# Side-chain changes in a nanobody directed at a CopG domain protein

The target was the ribbon-helix-helix protein CopG domain-containing protein from Ruminococcus.

Target sequence: MCKIKTILTHVRIPEDIIDDIKREAEKKGTDISKEVVYMLRHYKHPLTPFVVIKIQNIVNRACTIAMRYAPDIVRELQRDMNELWKYLK

Starting nanobody, numbered sequentially rather than by an antibody scheme: QVQLQESGGGLVQAGGSLRLSCAASGNIASFSFSGWYRQAPGKEREFVAGIDSRGIIYYADSVKGRFTISRDNAKNTVYLQMNSLKPEDTAVYYCAVLKHPIGRGLKIYLYWGQGTQVTVSS

A model of the two together, with the target as the first chain:
């Protein structure tokens, strides 16, 4: 049975960031090391399918409201969302 | 691409009725909002009536009780029944739809028709 190899290393991390990581680890019932590994494995894909669906619903609601009051704003909202999407992928 | 074609405009005397139609290419059930707008000469385009994906209907205060919006998904068509027409209803009427893409992505599309003239004489 193979275990995942781990290497001890040292980094300087701002205190406010490490405190946030501690708080998140405590909330999840895990430790700081596991939380850091989780964050590093997800830094290239920051959006889950759940978050994407929530963003889609928020944008759809905003655009639907805009159709009654200022439909020209829909194009501006779509441009902003396209820019955000490129950044987050 | 969605294309919209309005029809049913024309000249009518005050107190009369017209029924506007907006035929859409594509599946109208995929639209998150369908609506009617109007623009009189020298004025900004204004919202008249709309229906959202939940089937909730909205009217501008100036047309409540006189106009009725409806849709027929089988015909991919949105209708505006205009009763008790007044000269101030004179405008070019535009159909618009908002399409929310299904699946992976954040793209939302707004399509406009070419417009149909409604003229109400006193």
């Amino acid at each position: 049975m193979c275990k995942i190899k781990t290497i001890l290393t040292h980094v300087r991390i701002p205190e406010d960031i490490i405190d946030d990581i501690k708080r998140e680890a405590e909330k999840k019932g895990t430790d700081i090391s596991k939380e850091v590994v989780y964050m590093l494995r997800h830094y290239k894909h920051p959006l889950t399918p759940f978050v994407v669906i929530k963003i889609q619903n928020i944008v759809n609601r905003a655009c639907t409201i805009a159709m009654r009051y200022a439909p020209d704003i829909v194009r501006e909202l779509q441009r902003d969302m396209n820019e955000l999407w490129k950044y987050l992928k | 691409q969605v294309q919209l074609q309005e029809s049913g405009g024309g000249l009518v005397q005050a107190g009369g009725s017209l029924r506007l139609s907006c035929a859409a290419s594509g599946n109208i059930a995929s639209f998150s909002f369908s609506g009617w707008y109007r623009q009189a000469p020298g004025k900004e385009r204004e919202f008249v009536a709309g229906i959202d994906s939940r089937g909730i209907i909205y009217y501008a205060d100036s047309v409540k009780g006189r106009f009725t919006i409806s849709r027929d998904n089988a015909k991919n068509t949105v209708y505006l029944q205009m009763n008790s027409l007044k000269p101030e209803d004179t405008a070019v009427y535009y159909c618009a739809v908002l399409k929310h893409p299904i699946g992976r992505g954040l793209k939302i599309y707004l399509y406009w028709g070419q417009g149909t003239q409604v003229t109400v004489s006193s």

All structures and effects on binding were computed predictions, not measurements.

## The loops facing target Asn60, Cys63 and Met67

The first variant had methionine in place of the nanobody's Ala96, a CDR3 residue that only grazed target Met67. With this change, contact with the target was predicted to weaken. No reliable binding mode emerged, possibly because the longer side chain lacked room, and the starting sequence remained the working design.

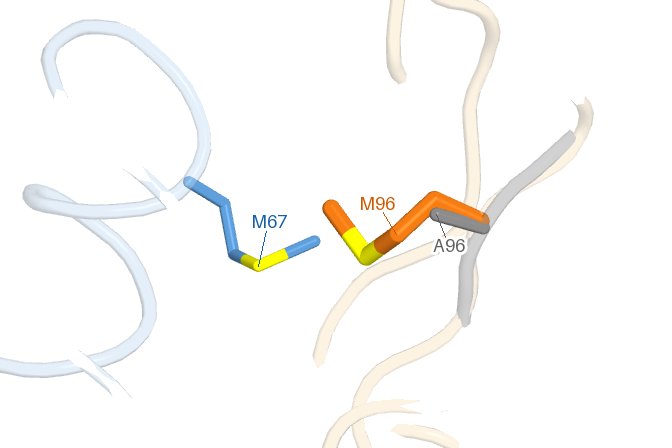
Methionine (orange) in place of Ala96 (gray) beside target Met67 (blue), with the variant laid onto the earlier pose. Each close-up shows one of several predicted models, with close polar atoms joined by dashes; the discussion ignores those that don't recur across predictions.

The next variant combined threonine in place of Asp52 in CDR2 with glutamine in place of Leu98 and asparagine in place of Arg104 in CDR3. Leu98 had rested against target Cys63 and Met67, while Asp52 and Arg104 brushed target Thr64 and Gln56, respectively. Predicted binding trailed that of the working design, and the complex could not be modelled with confidence. A polar amide may suit that sulfur-containing patch poorly, although its effect was not isolated.

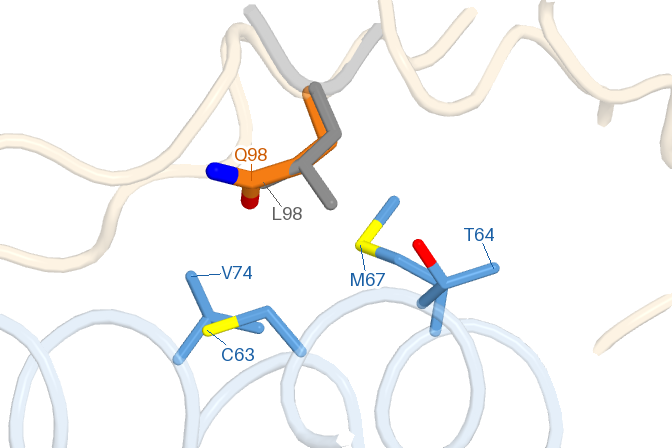
Glutamine in place of Leu98, overlaid on the earlier pose, with target Cys63, Thr64, Met67 and Val74.

Tyrosine in place of Ser32 was paired with alanine in place of Gly103. The CDR1 serine had hydrogen-bonded to target Asn60, and the CDR3 glycine scarcely reached target Gln56. This variant was a weaker predicted binder than the working design. Its placement was uncertain, leaving either added bulk or reduced loop flexibility as a possible cause.

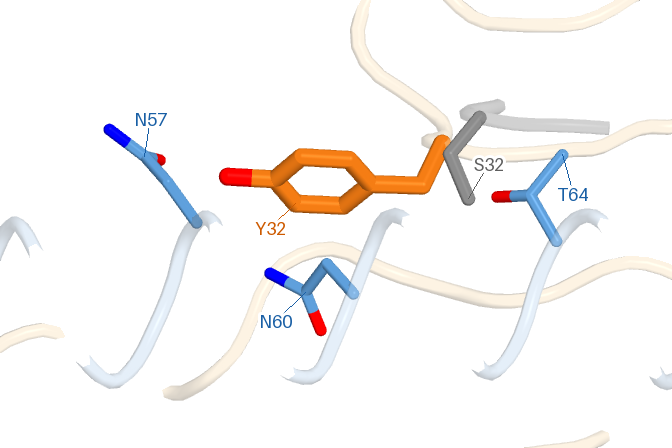
Tyrosine in place of Ser32, near target Asn57, Asn60 and Thr64.

Alanine was tested in place of Ile108, a CDR3 residue that lay against target Val59 and Cys63 and formed a backbone hydrogen bond to target Gln78. In predicted binding, this was a step backward, and no dependable pose was found. Because alanine retains the same backbone groups, the loss probably reflected the missing hydrophobic bulk.

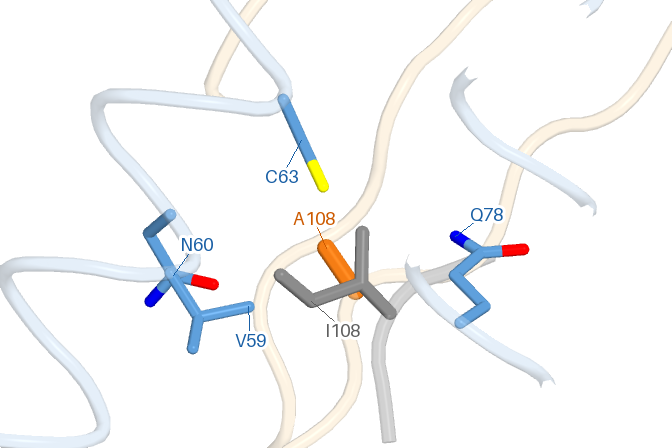
Alanine in place of Ile108, with target Val59, Asn60, Cys63 and Gln78.

Threonine in place of Ser32 and proline in place of Leu98 altered the hydrogen-bond partner of target Asn60 and the side chain covering target Cys63 and Met67. With both applied, the interaction was expected to weaken. The model offered no convincing complex; proline may have distorted the base of CDR3, but a cost from threonine could not be excluded.

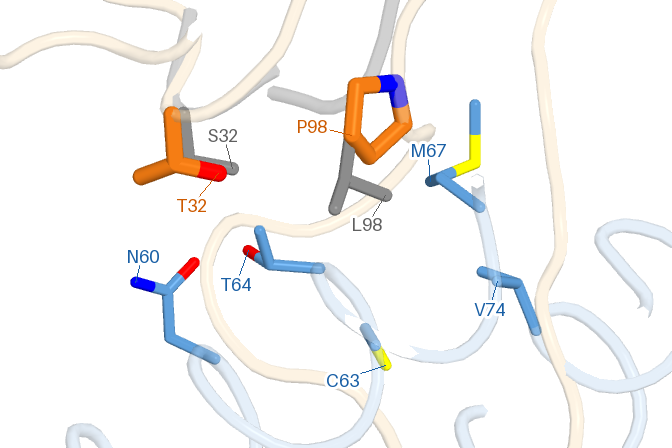
Proline in place of Leu98 and threonine in place of Ser32, overlaid on the earlier pose near target Asn60, Cys63 and Met67.

Isoleucine was introduced in place of His100 in CDR3. The histidine had contacted target Gln56 and Asn60 and hydrogen-bonded to the backbone of the former. Computed binding surpassed that of the working design, and the change was carried forward. Ile100 settled against target Val59, Asn60 and Cys63. The nanobody's Pro101 also gained a backbone hydrogen bond to target Gln56, and its Ile108 packed against target Gln78 and Met81. A branched hydrocarbon apparently fitted this partly nonpolar helical surface better than the imidazole ring had.

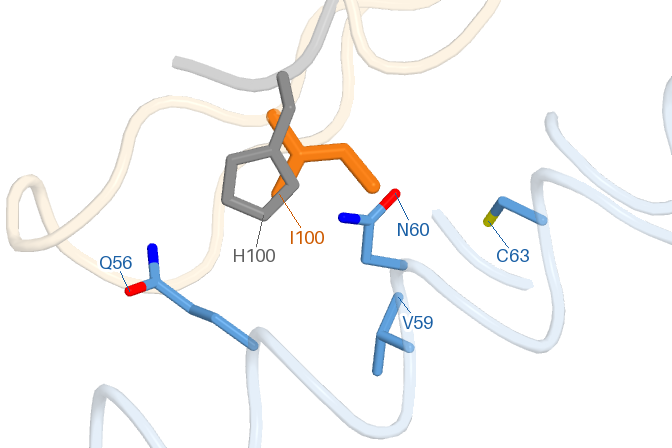
Isoleucine in place of His100, with target Gln56, Val59, Asn60 and Cys63.

## The helical surface from target Gln56 to Arg68

One variant carried isoleucine in place of Ser32, lysine in place of Tyr58 and isoleucine in place of Leu106. Ser32 had bonded to target Asn60, Tyr58 in CDR2 had leaned on target Arg68, and Leu106 in CDR3 had nestled among target Ile55, Met81, Leu84 and Trp85. The variant was modelled as a weaker binder than the working design. Ile32 touched target Asn60 without a hydrogen bond, Lys58 brought a positive charge close to target Arg68, and Ile106 met target Val59, Met81 and Trp85. The lost bond, charge repulsion and altered packing could each have contributed.

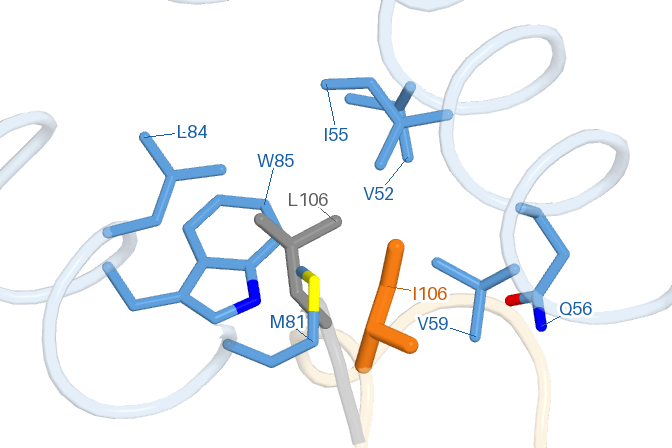
Isoleucine in place of Leu106, with target Ile55, Val59, Met81, Leu84 and Trp85.

Tyrosine in place of Ser32, the partner of target Asn60, was then examined alone. For predicted binding, it was a large step backward, with no credible pose. The aromatic ring was probably too large for a site where a short polar side chain had sufficed.

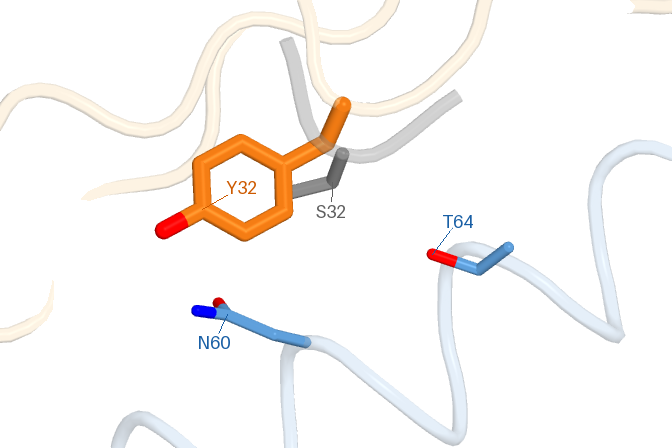
Tyrosine in place of Ser32, beside target Asn60 and Thr64.

Valine in place of Ile102 shortened a CDR3 side chain that skimmed target Ile53, Gln56 and Asn57. Binding was expected to persist essentially unchanged, and the working design kept isoleucine. Val102 only grazed target Gln56, suggesting that the deleted carbon had contributed little.

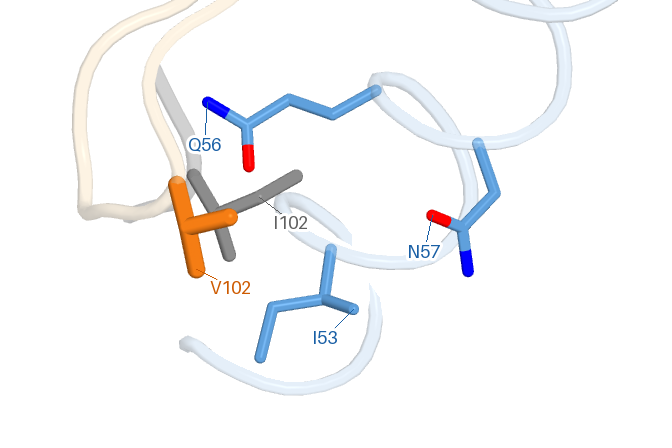
Valine in place of Ile102, near target Ile53, Gln56 and Asn57.

Histidine in place of Phe33 accompanied phenylalanine in place of Leu98 and isoleucine in place of Leu110. All three original residues had touched target Met67, with Phe33 in CDR1 also meeting target Thr64 and Arg68, Leu98 meeting target Cys63, and Leu110 in CDR3 meeting target Val74. Predicted binding fell far behind that of the working design. No trustworthy structure resulted, so disrupted packing around that methionine was only a plausible explanation.

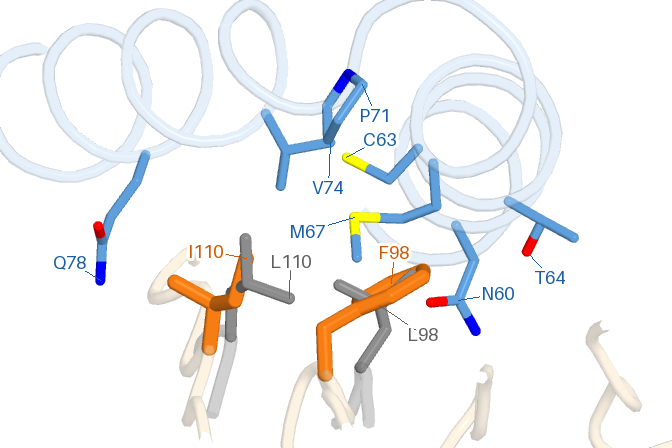
Phenylalanine in place of Leu98 and isoleucine in place of Leu110, with target Cys63, Met67 and Val74.

Another combination put tyrosine in place of Phe33, asparagine in place of Asp52 and threonine in place of Leu98. Phe33 and Leu98 had flanked target Met67, while Asp52 hardly touched target Thor64. This was a far weaker predicted binder than the working design and could not be placed reliably. Shortening Leu98 may have uncovered nonpolar surface, though the three effects were inseparable.

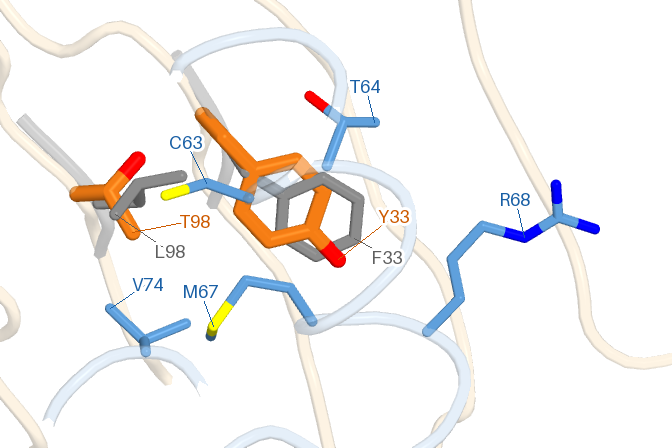
Tyrosine in place of Phe33 and threonine in place of Leu98, with target Cys63, Thr64, Met67 and Arg68.

Asparagine in place of Ser32 was combined with proline in place of Arg104. The serine had bonded to target Asn60, and the arginine made only glancing contact with target Gln56. In computed binding, the pair improved on the working design, and both changes were retained. Asn32 preserved the hydrogen bond and added packing against target Asn60, while Pro104 met target Trp85. Either the small amide's fit or a stiffer loop could have accounted for the gain.

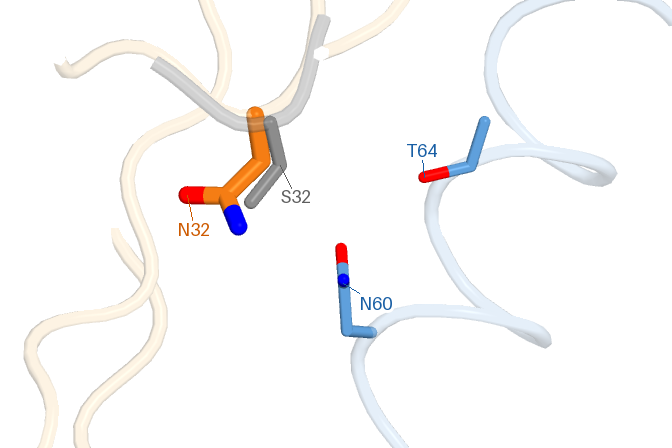
Asparagine in place of Ser32, beside target Asn60 and Thr64.

Tryptophan in place of Phe33 came with glutamine in place of Leu110. The phenylalanine had covered target Thr64, Met67 and Arg68, and the leucine had touched target Met67 and Val74. With these changes, binding was predicted to hold about level, and neither was adopted. Both new residues kept those contacts, and Gln110 added a hydrogen bond to the backbone of target Pro71. The cost of removing water from the amide may have offset that bond.

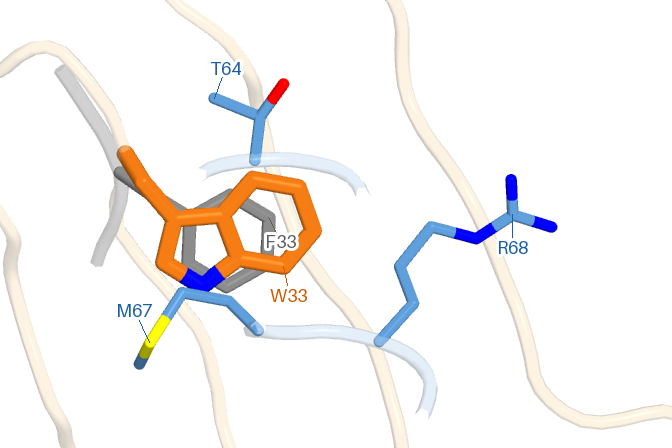
Tryptophan in place of Phe33, with target Thr64, Met67 and Arg68.

## CDR3 and its neighbours around target Gln56 and Trp85

Tyrosine in place of Asp52 was tested with alanine in place of Pro101. The aspartate had brushed target Thr64, and the proline backbone had bonded to target Gln56. Modelled binding lagged far behind that of the working design. Tyr52 packed against target Thr64 and bonded to its backbone, but Ala101 made no stable contact. The nanobody's Gly103 also lost a backbone bond to target Gln56, and its Phe33 withdrew from target Thr64 and Arg68. The new contacts apparently could not repay these losses.

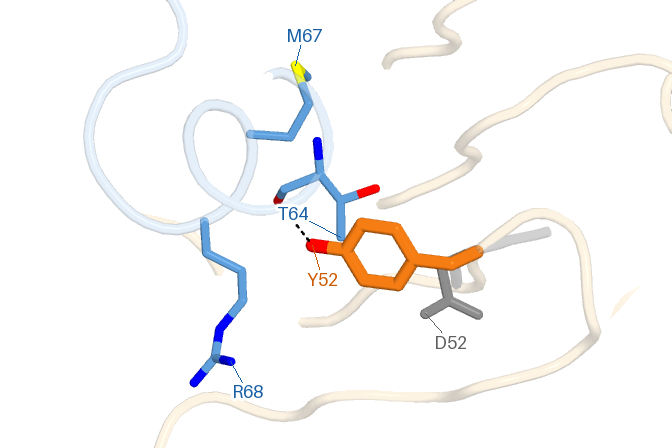
Tyrosine in place of Asp52, near target Thr64, Met67 and Arg68.

The following variant had leucine in place of Asn32, arginine in place of Ile100 and tyrosine in place of Pro101. Asn32 and Pro101 had bonded to target Asn60 and Gln56, respectively, while Ile100 covered target Val59, Asn60 and Cys63. It was a weaker binder than the working design in the predictions. Both bonds disappeared, Tyr101 found no steady partner, and Arg100 merely skirted target Gln56 and Asn60. Polar and hydrophobic losses probably acted together.

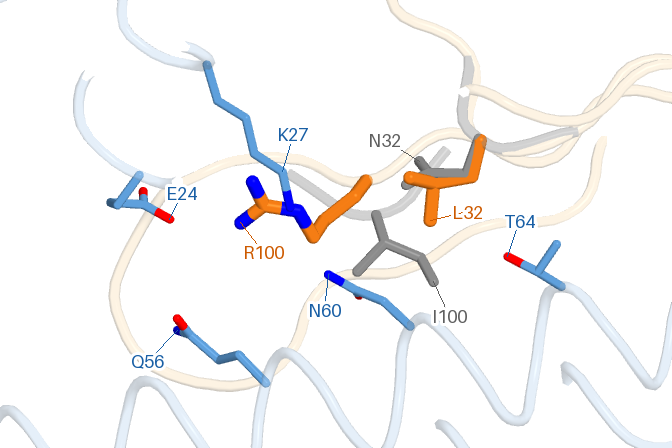
Arginine in place of Ile100 and leucine in place of Asn32, with the old binder laid onto the new pose near target Gln56, Asn60 and Thr64.

Tyrosine in place of Ile100 and glycine in place of Pro104 changed the residue covering target Val59, Asn60 and Cys63 and the one touching target Trp85. In terms of predicted binding, this was a major setback, and the pose was unresolved. Crowding by the ring or loosening of the loop may have been responsible.

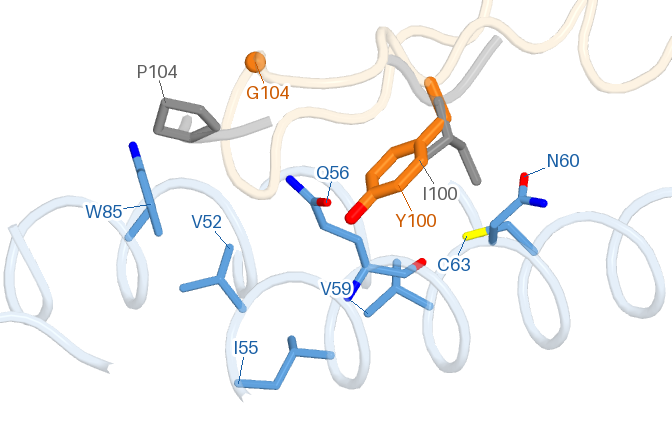
Tyrosine in place of Ile100 and glycine in place of Pro104, with target Val59, Asn60, Cys63 and Trp85.

Lysine in place of Gly103, whose backbone bonded to target Gln56, was paired with glutamate in place of Pro104, which rested on target Trp85. Once these were applied, contact with the target was expected to weaken. Lys103 lost the bond and Glu104 had no lasting contact, although the nanobody's Gly105 gained a backbone bond to target Gln56. The glycine-proline pair may have supported a turn that the charged pair did not.

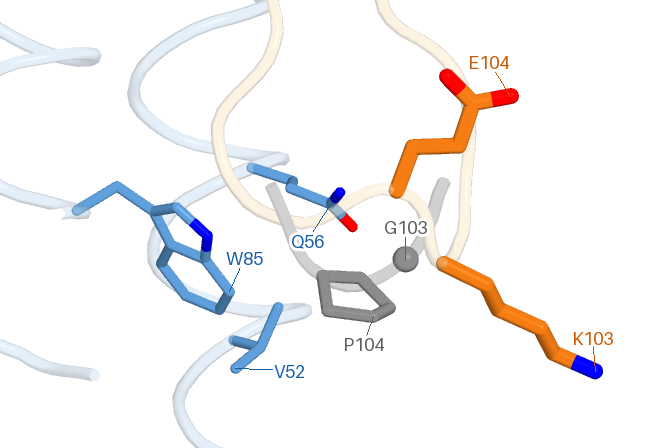
Lysine in place of Gly103 and glutamate in place of Pro104, with target Val52, Gln56 and Trp85.

Glycine was placed alone at the position of Leu106, which contacted target Ile55, Gln56, Met81, Leu84 and Trp85. Predicted binding fell far short of that of the working design. Gly106 only grazed target Met81, Asn82 and Trp85, and the nanobody's Pro101 lost its bond to target Gln56. Hydrophobic packing had presumably been removed without compensation.

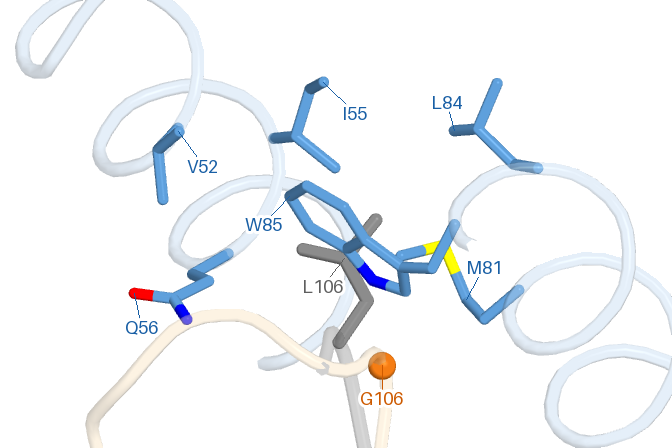
Glycine in place of Leu106, with target Ile55, Gln56, Met81, Leu84 and Trp85.

Glycine in place of Leu106 was also combined with valine in place of Lys107 and proline in place of Ile108. Leu106 had occupied the patch around target Trp85, Lys107 had scarcely reached target Asn82, and Ile108 had contacted target Val59, Cys63, Leu77, Gln78 and Met81. This variant was a stronger predicted binder than the working design and replaced it.

The Gly106 backbone now hydrogen-bonded to target Trp85, and Val107 lay against target Gln78, Met81 and Asn82. Pro108 kept its predecessor's contacts, including the backbone bond to target Gln78, and also reached target Val74. Elsewhere in the nanobody, Tyr109 met target Gln78, Pro104 moved from target Trp85 to Val52, and Ile100 left target Cys63. The segment seemed to have reseated as a unit, which would explain why glycine was accommodated here but costly alone.

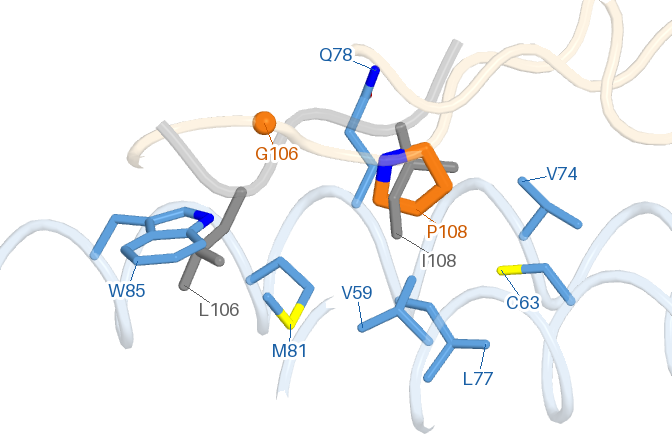
Proline in place of Ile108 and glycine in place of Leu106, with target Val59, Cys63, Val74, Gln78, Met81 and Trp85.

## The interface as a whole

The best design overall carried Asn32, Ile100, Pro104, Gly106, Val107 and Pro108. It was predicted to bind far better than the starting nanobody, with moderate confidence in the modelled interface.

Final sequence: QVQLQESGGGLVQAGGSLRLSCAASGNIASFNFSGWYRQAPGKEREFVAGIDSRGIIYYADSVKGRFTISRDNAKNTVYLQMNSLKPEDTAVYYCAVLKIPIGPGGVPYLYWGQGTQVTVSS

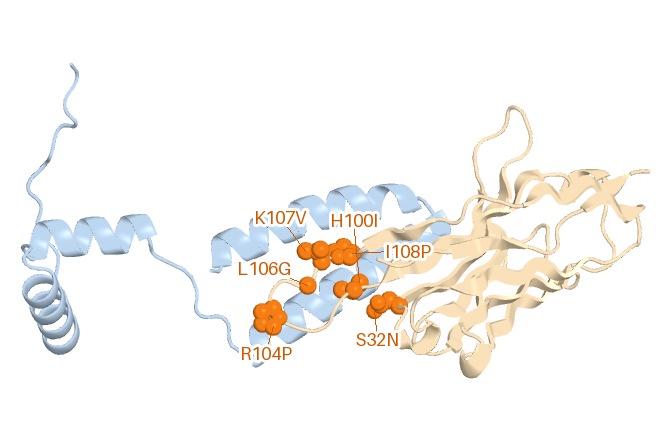
The final complex, with the target pale blue, the binder pale orange and side chains that differ from the start as orange spheres.

The predictions favored a CDR3 that laid compact nonpolar side chains along the target's helices: Leu98 against target Cys63, Met67 and Val74, Ile100 against target Val59 and Asn60, and isoleucine or proline at position 108 between target Val59 and Met81. Position 106 called for leucine unless glycine arrived together with Val107 and Pro108. The nanobody's Phe33, Tyr37, Phe47, Tyr58 and Trp112 supplied aromatic cover around target Met67, Arg68 and Pro71, although the framework residues among them were never varied.

The favored polar contacts were a small hydrogen-bonding side chain, serine or asparagine, at binder position 32 facing target Asn60, and CDR3 backbone bonds to target Gln56, Gln78 and Trp85. Single changes to the binder argued against tyrosine at 32, methionine at 96, alanine at 108 and an unaccompanied glycine at 106. With less certainty, because the changes came in groups, the predictions also disfavored replacing Leu98 or Pro101, putting arginine or tyrosine at 100, charging the Gly103-Pro104 turn, and bringing a positive charge near target Arg68.